# Design review: a minibinder for Brefeldin A-inhibited guanine nucleotide-exchange protein 1-like

The target is Brefeldin A-inhibited guanine nucleotide-exchange protein 1-like, possibly a single domain of it.

Target sequence: MVVRCIAQMVNSQARNIRSGWKNIFSVFHLAASDSDKSIVELAFHTTGHVINELYPNHFSIMIDSFQDAVKTLSEFACNSNFPSISMDSISLIKSCADCIHRKPQVCLNLNKYMKLFDL

Starting binder sequence: MKKKEKKREKRREKLQKLAQEAKDDIAAALEDLDDDDDDDDETEFLRQMLQELLTILQKILIAQAAA

Computed backbone of the complex, before any changes:
Amino acid sequence: MVVRCIAQMVNSQARNIRSGWKNIFSVFHLAASDSDKSIVELAFHTTGHVINELYPNHFSIMIDSFQDAVKTLSEFACNSNFPSISMDSISLIKSCADCIHRKPQVCLNLNKYMKLFDL
Amino acid sequence: MKKKEKKREKRREKLQKLAQEAKDDIAAALEDLDDDDDDDDETEFLRQMLQELLTILQKILIAQAAA
């Protein structure tokens, strides 16, 4: 099962993933509209792990994955088959906004990111 | 009034409330960025990220209203 393999990779090696975040979240985005509870829950839990556990300490992961993660959260939120996941997706969106709104920490990390890419 | 319909309606109301609250918080954060005179690339990137979150919350609220 592709979702299970990708979830294991993210949970064990996320900080070693540099260029595959778009592909990872495209799989979770597809899984978010699935009717199979175990697939939807695994994809959601892994998405939440990236946001809650990796974003505060790994700014490059946030920058590289943010747009795709947000699209994935939108799909979870709109899946009417799993209302608790939909509500938790809103809470994750707010967590992203809270991380961004705490300007001094995000500004410091963003400045380092911009220097790395010579922007 | 069916018990299932009332429970589903309460879940929808809670989801709408959570989404509206998140939207209000993000709108306030955007106002804070707009009040800042710093027009650098860092501030513009933060604004774009917050606007993407706001757009998604609006999409969720529209989908809930259509249901």

Every structure and binding effect described here came from computation, and none was measured.

## The hydrophobic faces of the binder's helices

The first step changed the binder's Ile26 to Phe, and the variant was predicted to bind more weakly than its parent, the starting design. Ile26, on helix 1, had rested against the target's Ala97. The variant could not be placed reliably on the target, so its contacts are unknown. One possibility is that an aromatic ring was too bulky to lie against that alanine. Ile26 stayed.

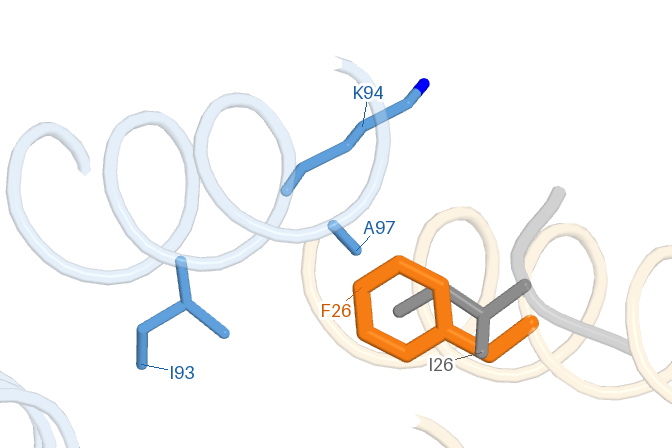
Ile26 to Phe beside the target's Ile93, Lys94 and Ala97, with the old side chain in gray, the new one in orange and target residues in blue. Here and below, any dashes link polar atoms that lie close in one sampled model; the description keeps to bonds found in a majority of the models.

Step 2 combined Lys14 to Phe on helix 1 with Lys59 to Thr on helix 2. Predicted binding was weaker. Lys14 had lain against the target's Met87, whereas Lys59 had only grazed the target's Ser74. The pair removed positive charge and replaced flexible side chains with stiffer ones. With no dependable model of the complex, the loss could not be traced to either substitution, and neither was kept.

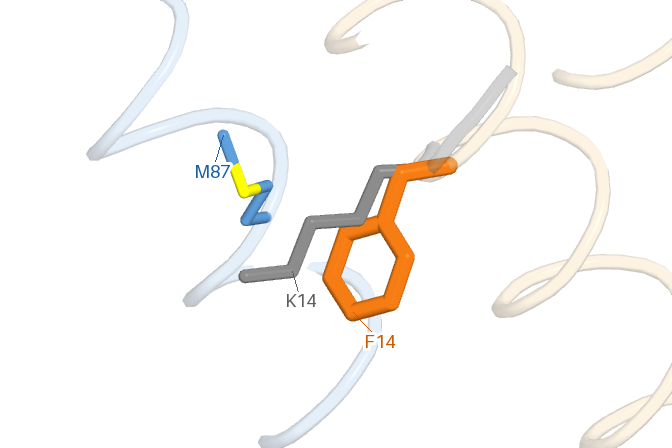
Lys14 to Phe, shown with the target's Met87.

Leu15 to Thr and Met49 to Phe, made together in step 3, also gave a design predicted to bind more weakly. Leu15, on helix 1, had covered the target's Ser86, Met87 and Ile90. Met49, on helix 2, had reached the target's Met62, Phe66 and Ile100. The variant's position was uncertain. Threonine offers less nonpolar surface than leucine, and phenylalanine cannot bend into a crevice as methionine can, so either might have spoiled the fit. The parent was unchanged.

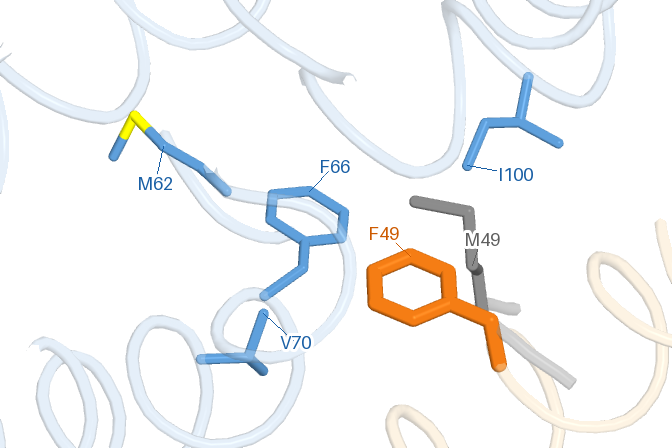
Met49 to Phe among the target's Met62, Phe66, Val70 and Ile100.

In step 4, Leu18 to Lys produced a binder predicted to bind far more tightly. This helix 1 leucine had contacted only the target's Met87. Lysine preserved that contact, extended to the target's Ile90 and Ser91, and formed a hydrogen bond with Ser91. The likely explanation is that lysine suited a mixed surface: its hydrocarbon stem could lie along the nonpolar residues while its amino group reached a hydroxyl. This design became the parent.

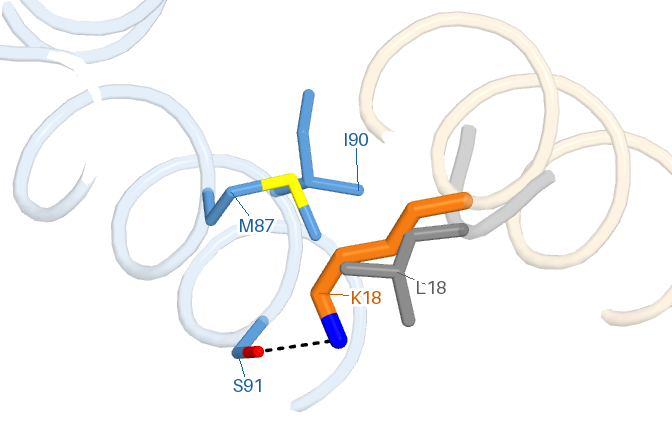
Leu18 to Lys next to the target's Met87, Ile90 and Ser91.

Step 5 made two substitutions on helix 2, Leu50 to Tyr and Leu57 to Trp, and the result was predicted to bind far more weakly. Leu50 had sat against the target's Ala97 and Ile100, and Leu57 against its Ile93. No trustworthy arrangement emerged for the variant. Large rings in this closely fitted region may have held the helix away from the target, although their separate effects were not resolved. Both leucines remained.

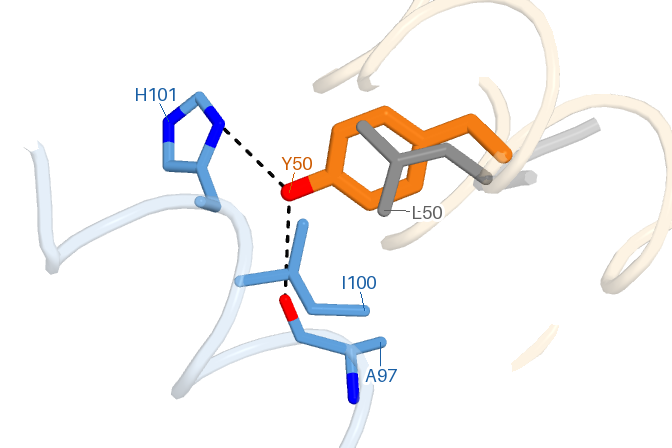
Leu50 to Tyr, with the target's Ala97, Ile100 and His101.

## The rim of the interface

Step 6 paired Ala19 to Val with Glu42 to Lys and left predicted binding about the same. On helix 1, valine made fuller contact with the target's Ile90, which alanine had only brushed. Near the start of helix 2, Glu42 had been in marginal contact with the target's Cys107, and lysine settled against the target's Leu110. The binder's Met49 also picked up the target's Ile63. These additions brought no evident benefit, and the pair was not carried forward.

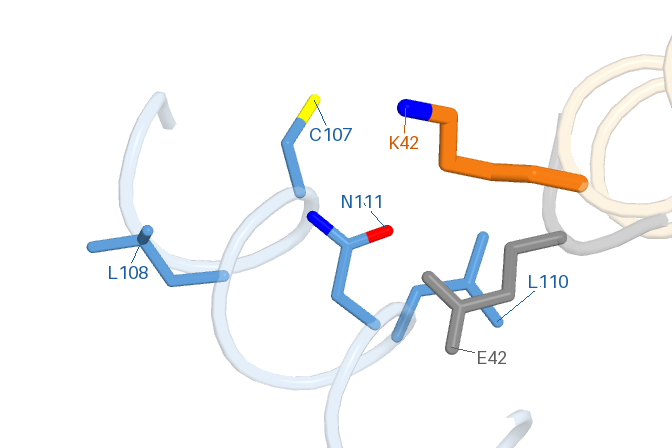
Glu42 to Lys near the target's Cys107, Leu108, Leu110 and Asn111.

With Ala29 to Lys and Glu42 to Tyr, the step 7 design was predicted to bind more tightly. Ala29, late in helix 1, had touched the target's His101. Lysine retained that contact, added the target's Ala97 and Asp98, and made a salt bridge with Asp98. Tyr42, in place of the scarcely engaged glutamate, lay against the target's Phe59 and hydrogen-bonded to the backbone of its Pro104. Each new side chain thus combined a nonpolar contact with a polar bond, which plausibly explains the gain, though neither was tested alone.

Elsewhere, the binder's Asp36 gained a salt bridge with the target's Lys103, and the binder's Phe45 reached the target's Phe117. The binder's Asp25 lost its salt bridge to the target's Lys94 and came close to the like-charged Asp98. Both substitutions entered the parent.

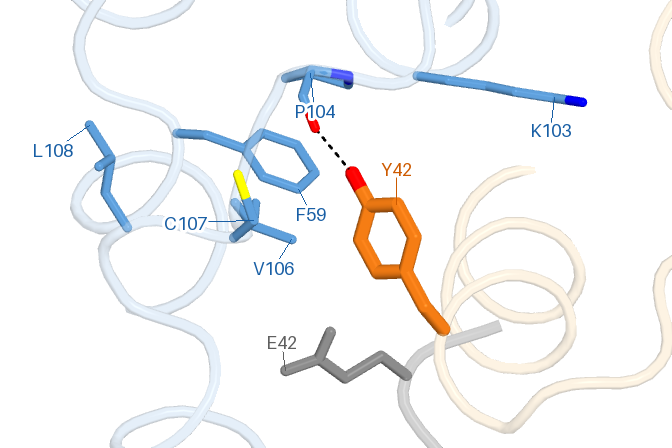
Glu42 to Tyr, with target residues including Phe59, Pro104, Cys107 and Leu108.

Arg11 to Ile and Ala19 to Leu, both on helix 1, made little difference to predicted binding in step 8. Isoleucine rested on the target's Pro83, as arginine had. Leucine firmed up the contact with the target's Ile90, and the binder's Ile60 gained contacts with the target's Ser74 and Cys78. As in step 6, a larger nonpolar residue at position 19 came with no net gain, suggesting that this spot had little more to offer. Neither substitution was retained.

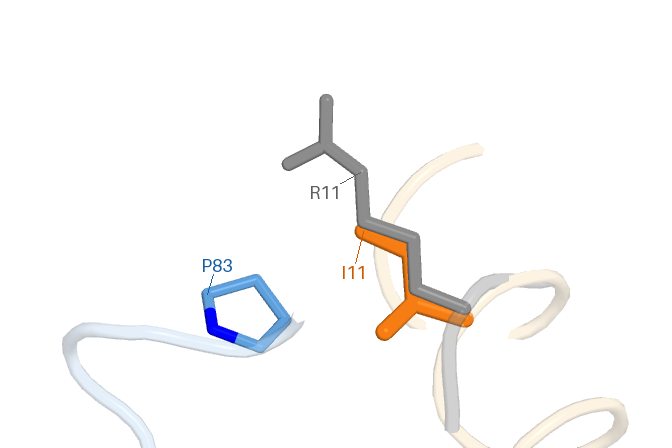
Arg11 to Ile beside the target's Pro83.

## Along helix 2

Step 9 changed Glu52 to Gln, and the binder was predicted to bind about as tightly as the parent. Both side chains lay against the target's Phe66. They are similar in length and shape, so the contact probably depended on the carbon stem more than on the negative charge. Glu52 was left in place.

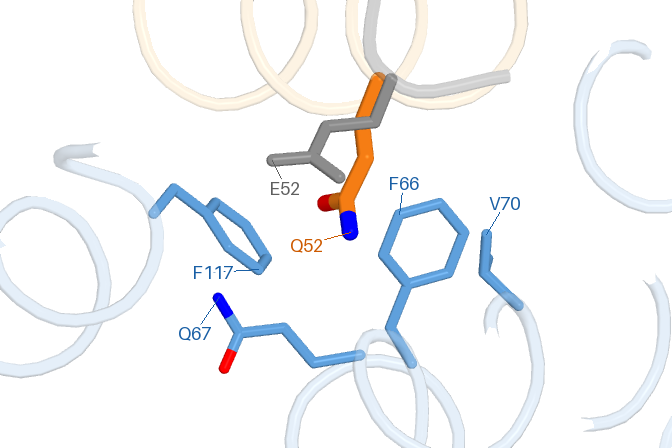
Glu52 to Gln near the target's Phe66, Gln67, Val70 and Phe117.

Leu50 to Phe, the only substitution in step 10, was predicted to weaken binding greatly. The ring kept leucine's contacts with the target's Ala97 and Ile100 and added its His101. The binder's Met49 and Glu52 also gained the target's Gln67, and the binder's Ile60 gained Ser74. However, several interactions from step 7 disappeared: the binder's Asp36 lost its salt bridge to Lys103, Tyr42 its hydrogen bond to Pro104, and Phe45 its contact with Phe117.

This pattern suggests that the ring shifted helix 2 and loosened the end near the binder's loop. Crowding would also fit the result with Tyr50 in step 5. The parent kept Leu50.

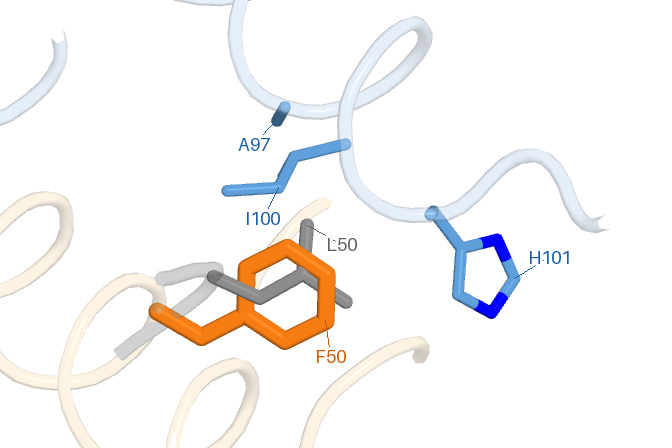
Leu50 to Phe against the target's Ala97, Ile100 and His101.

Step 11 introduced Phe45 to Leu and Gln64 to His, toward opposite ends of helix 2. This design was predicted to bind more tightly. Leucine maintained the contacts that phenylalanine had made with the target's Ile63 and Phe117. Gln64 had made no consistent contact, whereas histidine hydrogen-bonded to the backbone of the target's Ala77 and leaned on its Ser80.

The binder's Met49, Glu52 and Ile60 gained contacts with the target's Ile63, Phe117 and Ile90, respectively, and the binder's Asp25 was no longer close to the target's Asp98. A smaller residue at 45 may have let the helix settle, or His64 may have secured its far end. The step did not separate these possibilities, and both substitutions were carried forward.

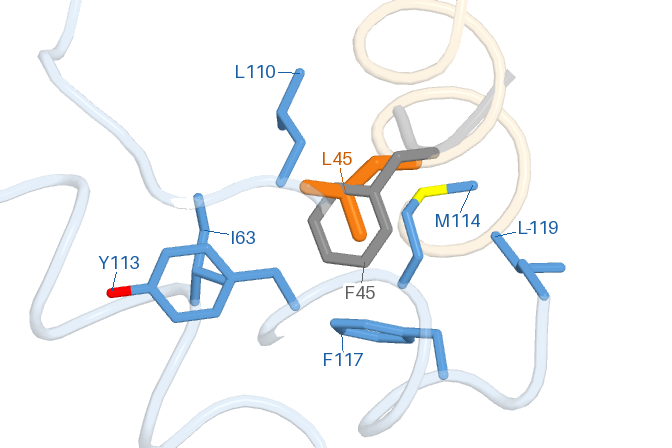
Phe45 to Leu among target residues including Ile63, Leu110, Met114 and Phe117.

## The outer end of helix 1 and the loop region

Predicted binding held roughly steady in step 12, which combined Arg11 to Asn with Glu13 to Gln. Asparagine touched the target's Pro83, which arginine only skimmed in this parent. Position 13 had no persistent target contact with either side chain. The binder's His64 gained the target's Cys78, while the binder's Ile60 lost Ile90. Taken with step 8, this suggested that position 11 tolerated quite different chemistries. The parent stood.

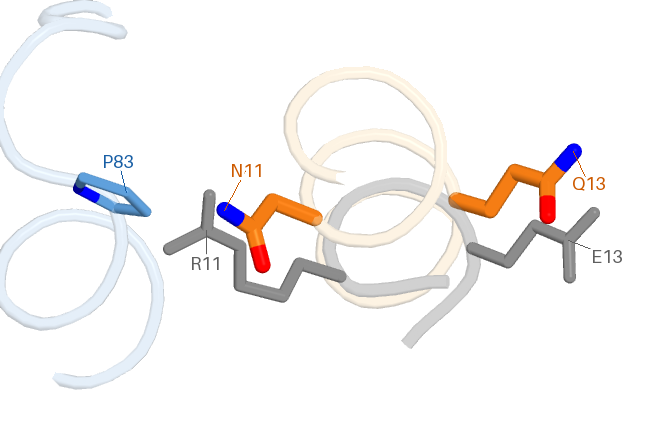
Arg11 to Asn and Glu13 to Gln, shown with the target's Pro83.

In step 13, Asp36 to Glu in the binder's loop had no appreciable effect on predicted binding. Asp36 by then had only a tenuous contact with the target's Lys103, and the longer glutamate formed a salt bridge with it. An ion pair on a loop may yield little, because it competes with water and restricts flexible side chains. The substitution was not adopted.

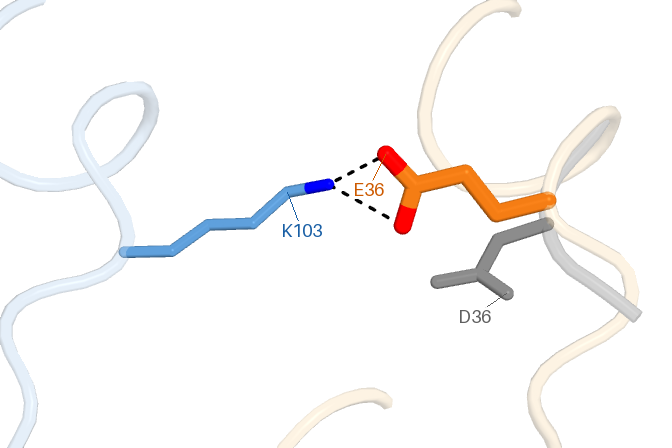
Asp36 to Glu beside the target's Lys103.

Step 14 changed Tyr42 to Asp and Leu46 to Lys, just past the loop, and the variant was predicted to bind more weakly. In this parent, Tyr42 had contacted the target's Phe59, Leu108 and Leu110 and hydrogen-bonded to the backbone of Pro104. Aspartate kept only Leu108. Leu46 had contacted the target's Phe59, Ile100 and Lys103. Lysine kept Ile100 and hydrogen-bonded to the Lys103 backbone, but lost Phe59.

The binder's Asp41 and Glu44 also came away from the target's Met114, and Leu45 from Phe117, although the binder's Leu53 gained Val70. Together, the charged replacements probably uncovered too much of a hydrophobic patch. Both were dropped.

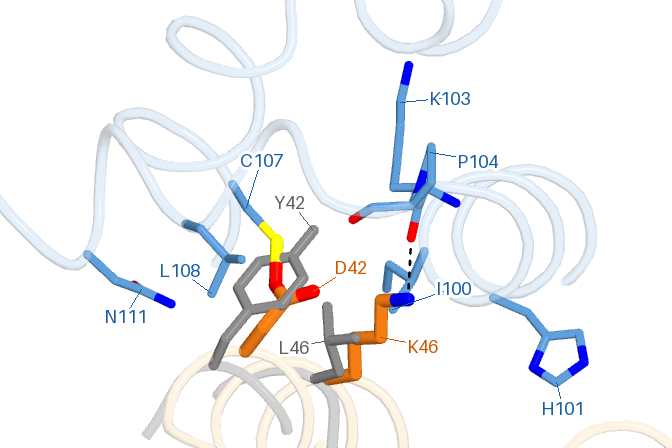
Tyr42 to Asp and Leu46 to Lys, with target residues including Ile100, Lys103, Pro104 and Leu108.

## Around the target's Ile90

After Leu15 to Ile in step 15, the design was predicted to bind about equally well. Isoleucine kept the target's Ser86 and Met87 but exchanged Ile90 for Pro83. This site appeared to accept either shape of a similarly sized hydrophobic residue. Leu15 was retained.

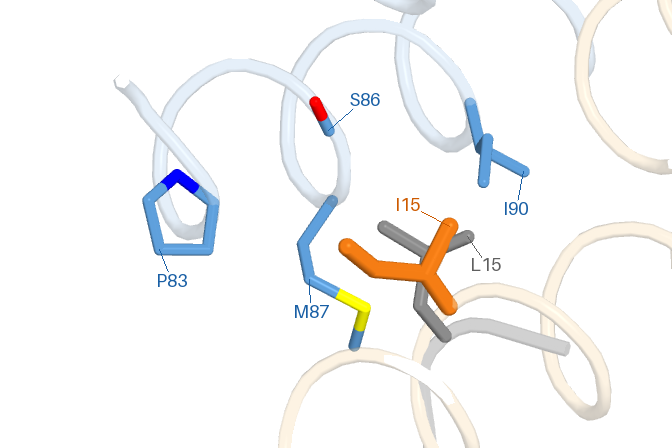
Leu15 to Ile among the target's Pro83, Ser86, Met87 and Ile90.

Step 16, Leu57 to Ile, likewise left predicted binding essentially unchanged. Leucine had touched the target's Ile90 and Ile93, and isoleucine kept only Ile93. The binder's Asp25 again approached the target's Asp98. Preserving size and nonpolar character seemed to be enough here, and the parent kept Leu57.

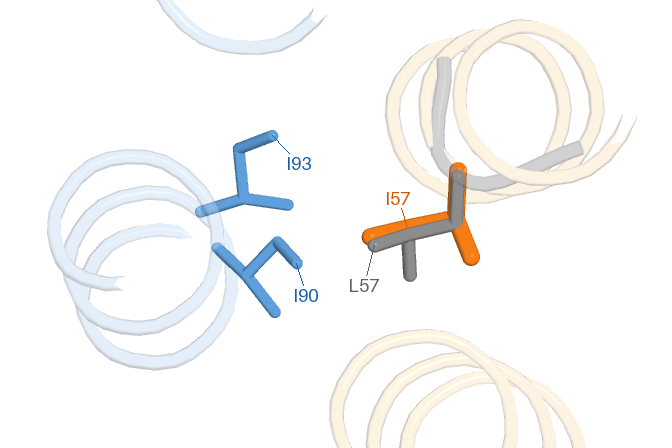
Leu57 to Ile next to the target's Ile90 and Ile93.

## The resulting design

The best design was the one from step 11, carrying Leu18 to Lys, Ala29 to Lys, Glu42 to Tyr, Phe45 to Leu and Gln64 to His. It was predicted to bind far more tightly than the starting design, and its interface was modelled with confidence.

Final binder sequence: MKKKEKKREKRREKLQKKAQEAKDDIAAKLEDLDDDDDDDDYTELLRQMLQELLTILQKILIAHAAA

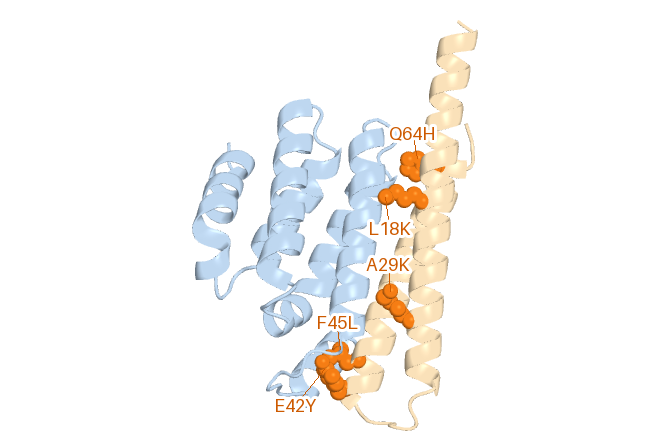
The whole final complex, with the target in pale blue, the binder in pale orange and side chains that differ from the start as orange spheres.

## What the target wants from a binder

The predictions favor a hydrophobic core of medium-sized, nonaromatic side chains. On binder helix 2, Leu45, Leu46, Met49, Leu50, Leu53, Ile56, Leu57 and Ile60 covered a surface including the target's Phe59, Ile63, Phe66, Ile90, Ile93, Ala97, Ile100 and Phe117. Leu15 and Ile26 contributed from helix 1. Positions 53, 56 and 60 were never varied, so their importance rests on contacts alone.

Around that core, the predictions favor side chains that offer both nonpolar surface and a polar bond. The best supported was the binder's Lys18, reaching the target's Ser91. The binder's Lys29 paired with the target's Asp98, while Tyr42 and His64 bonded to the target backbone at Pro104 and Ala77, though each of these arrived with a second substitution.

The clearest thing to avoid is an aromatic ring at binder position 50, followed by one at 26. Aromatics at 14, 49 and 57, threonine at 15, and the combination of Asp42 and Lys46 are also suspect, but were tested only in pairs. The substitutions tried at 11, 13, 19, 36 and 52 offered no predicted advantage, even when they added a contact or a salt bridge.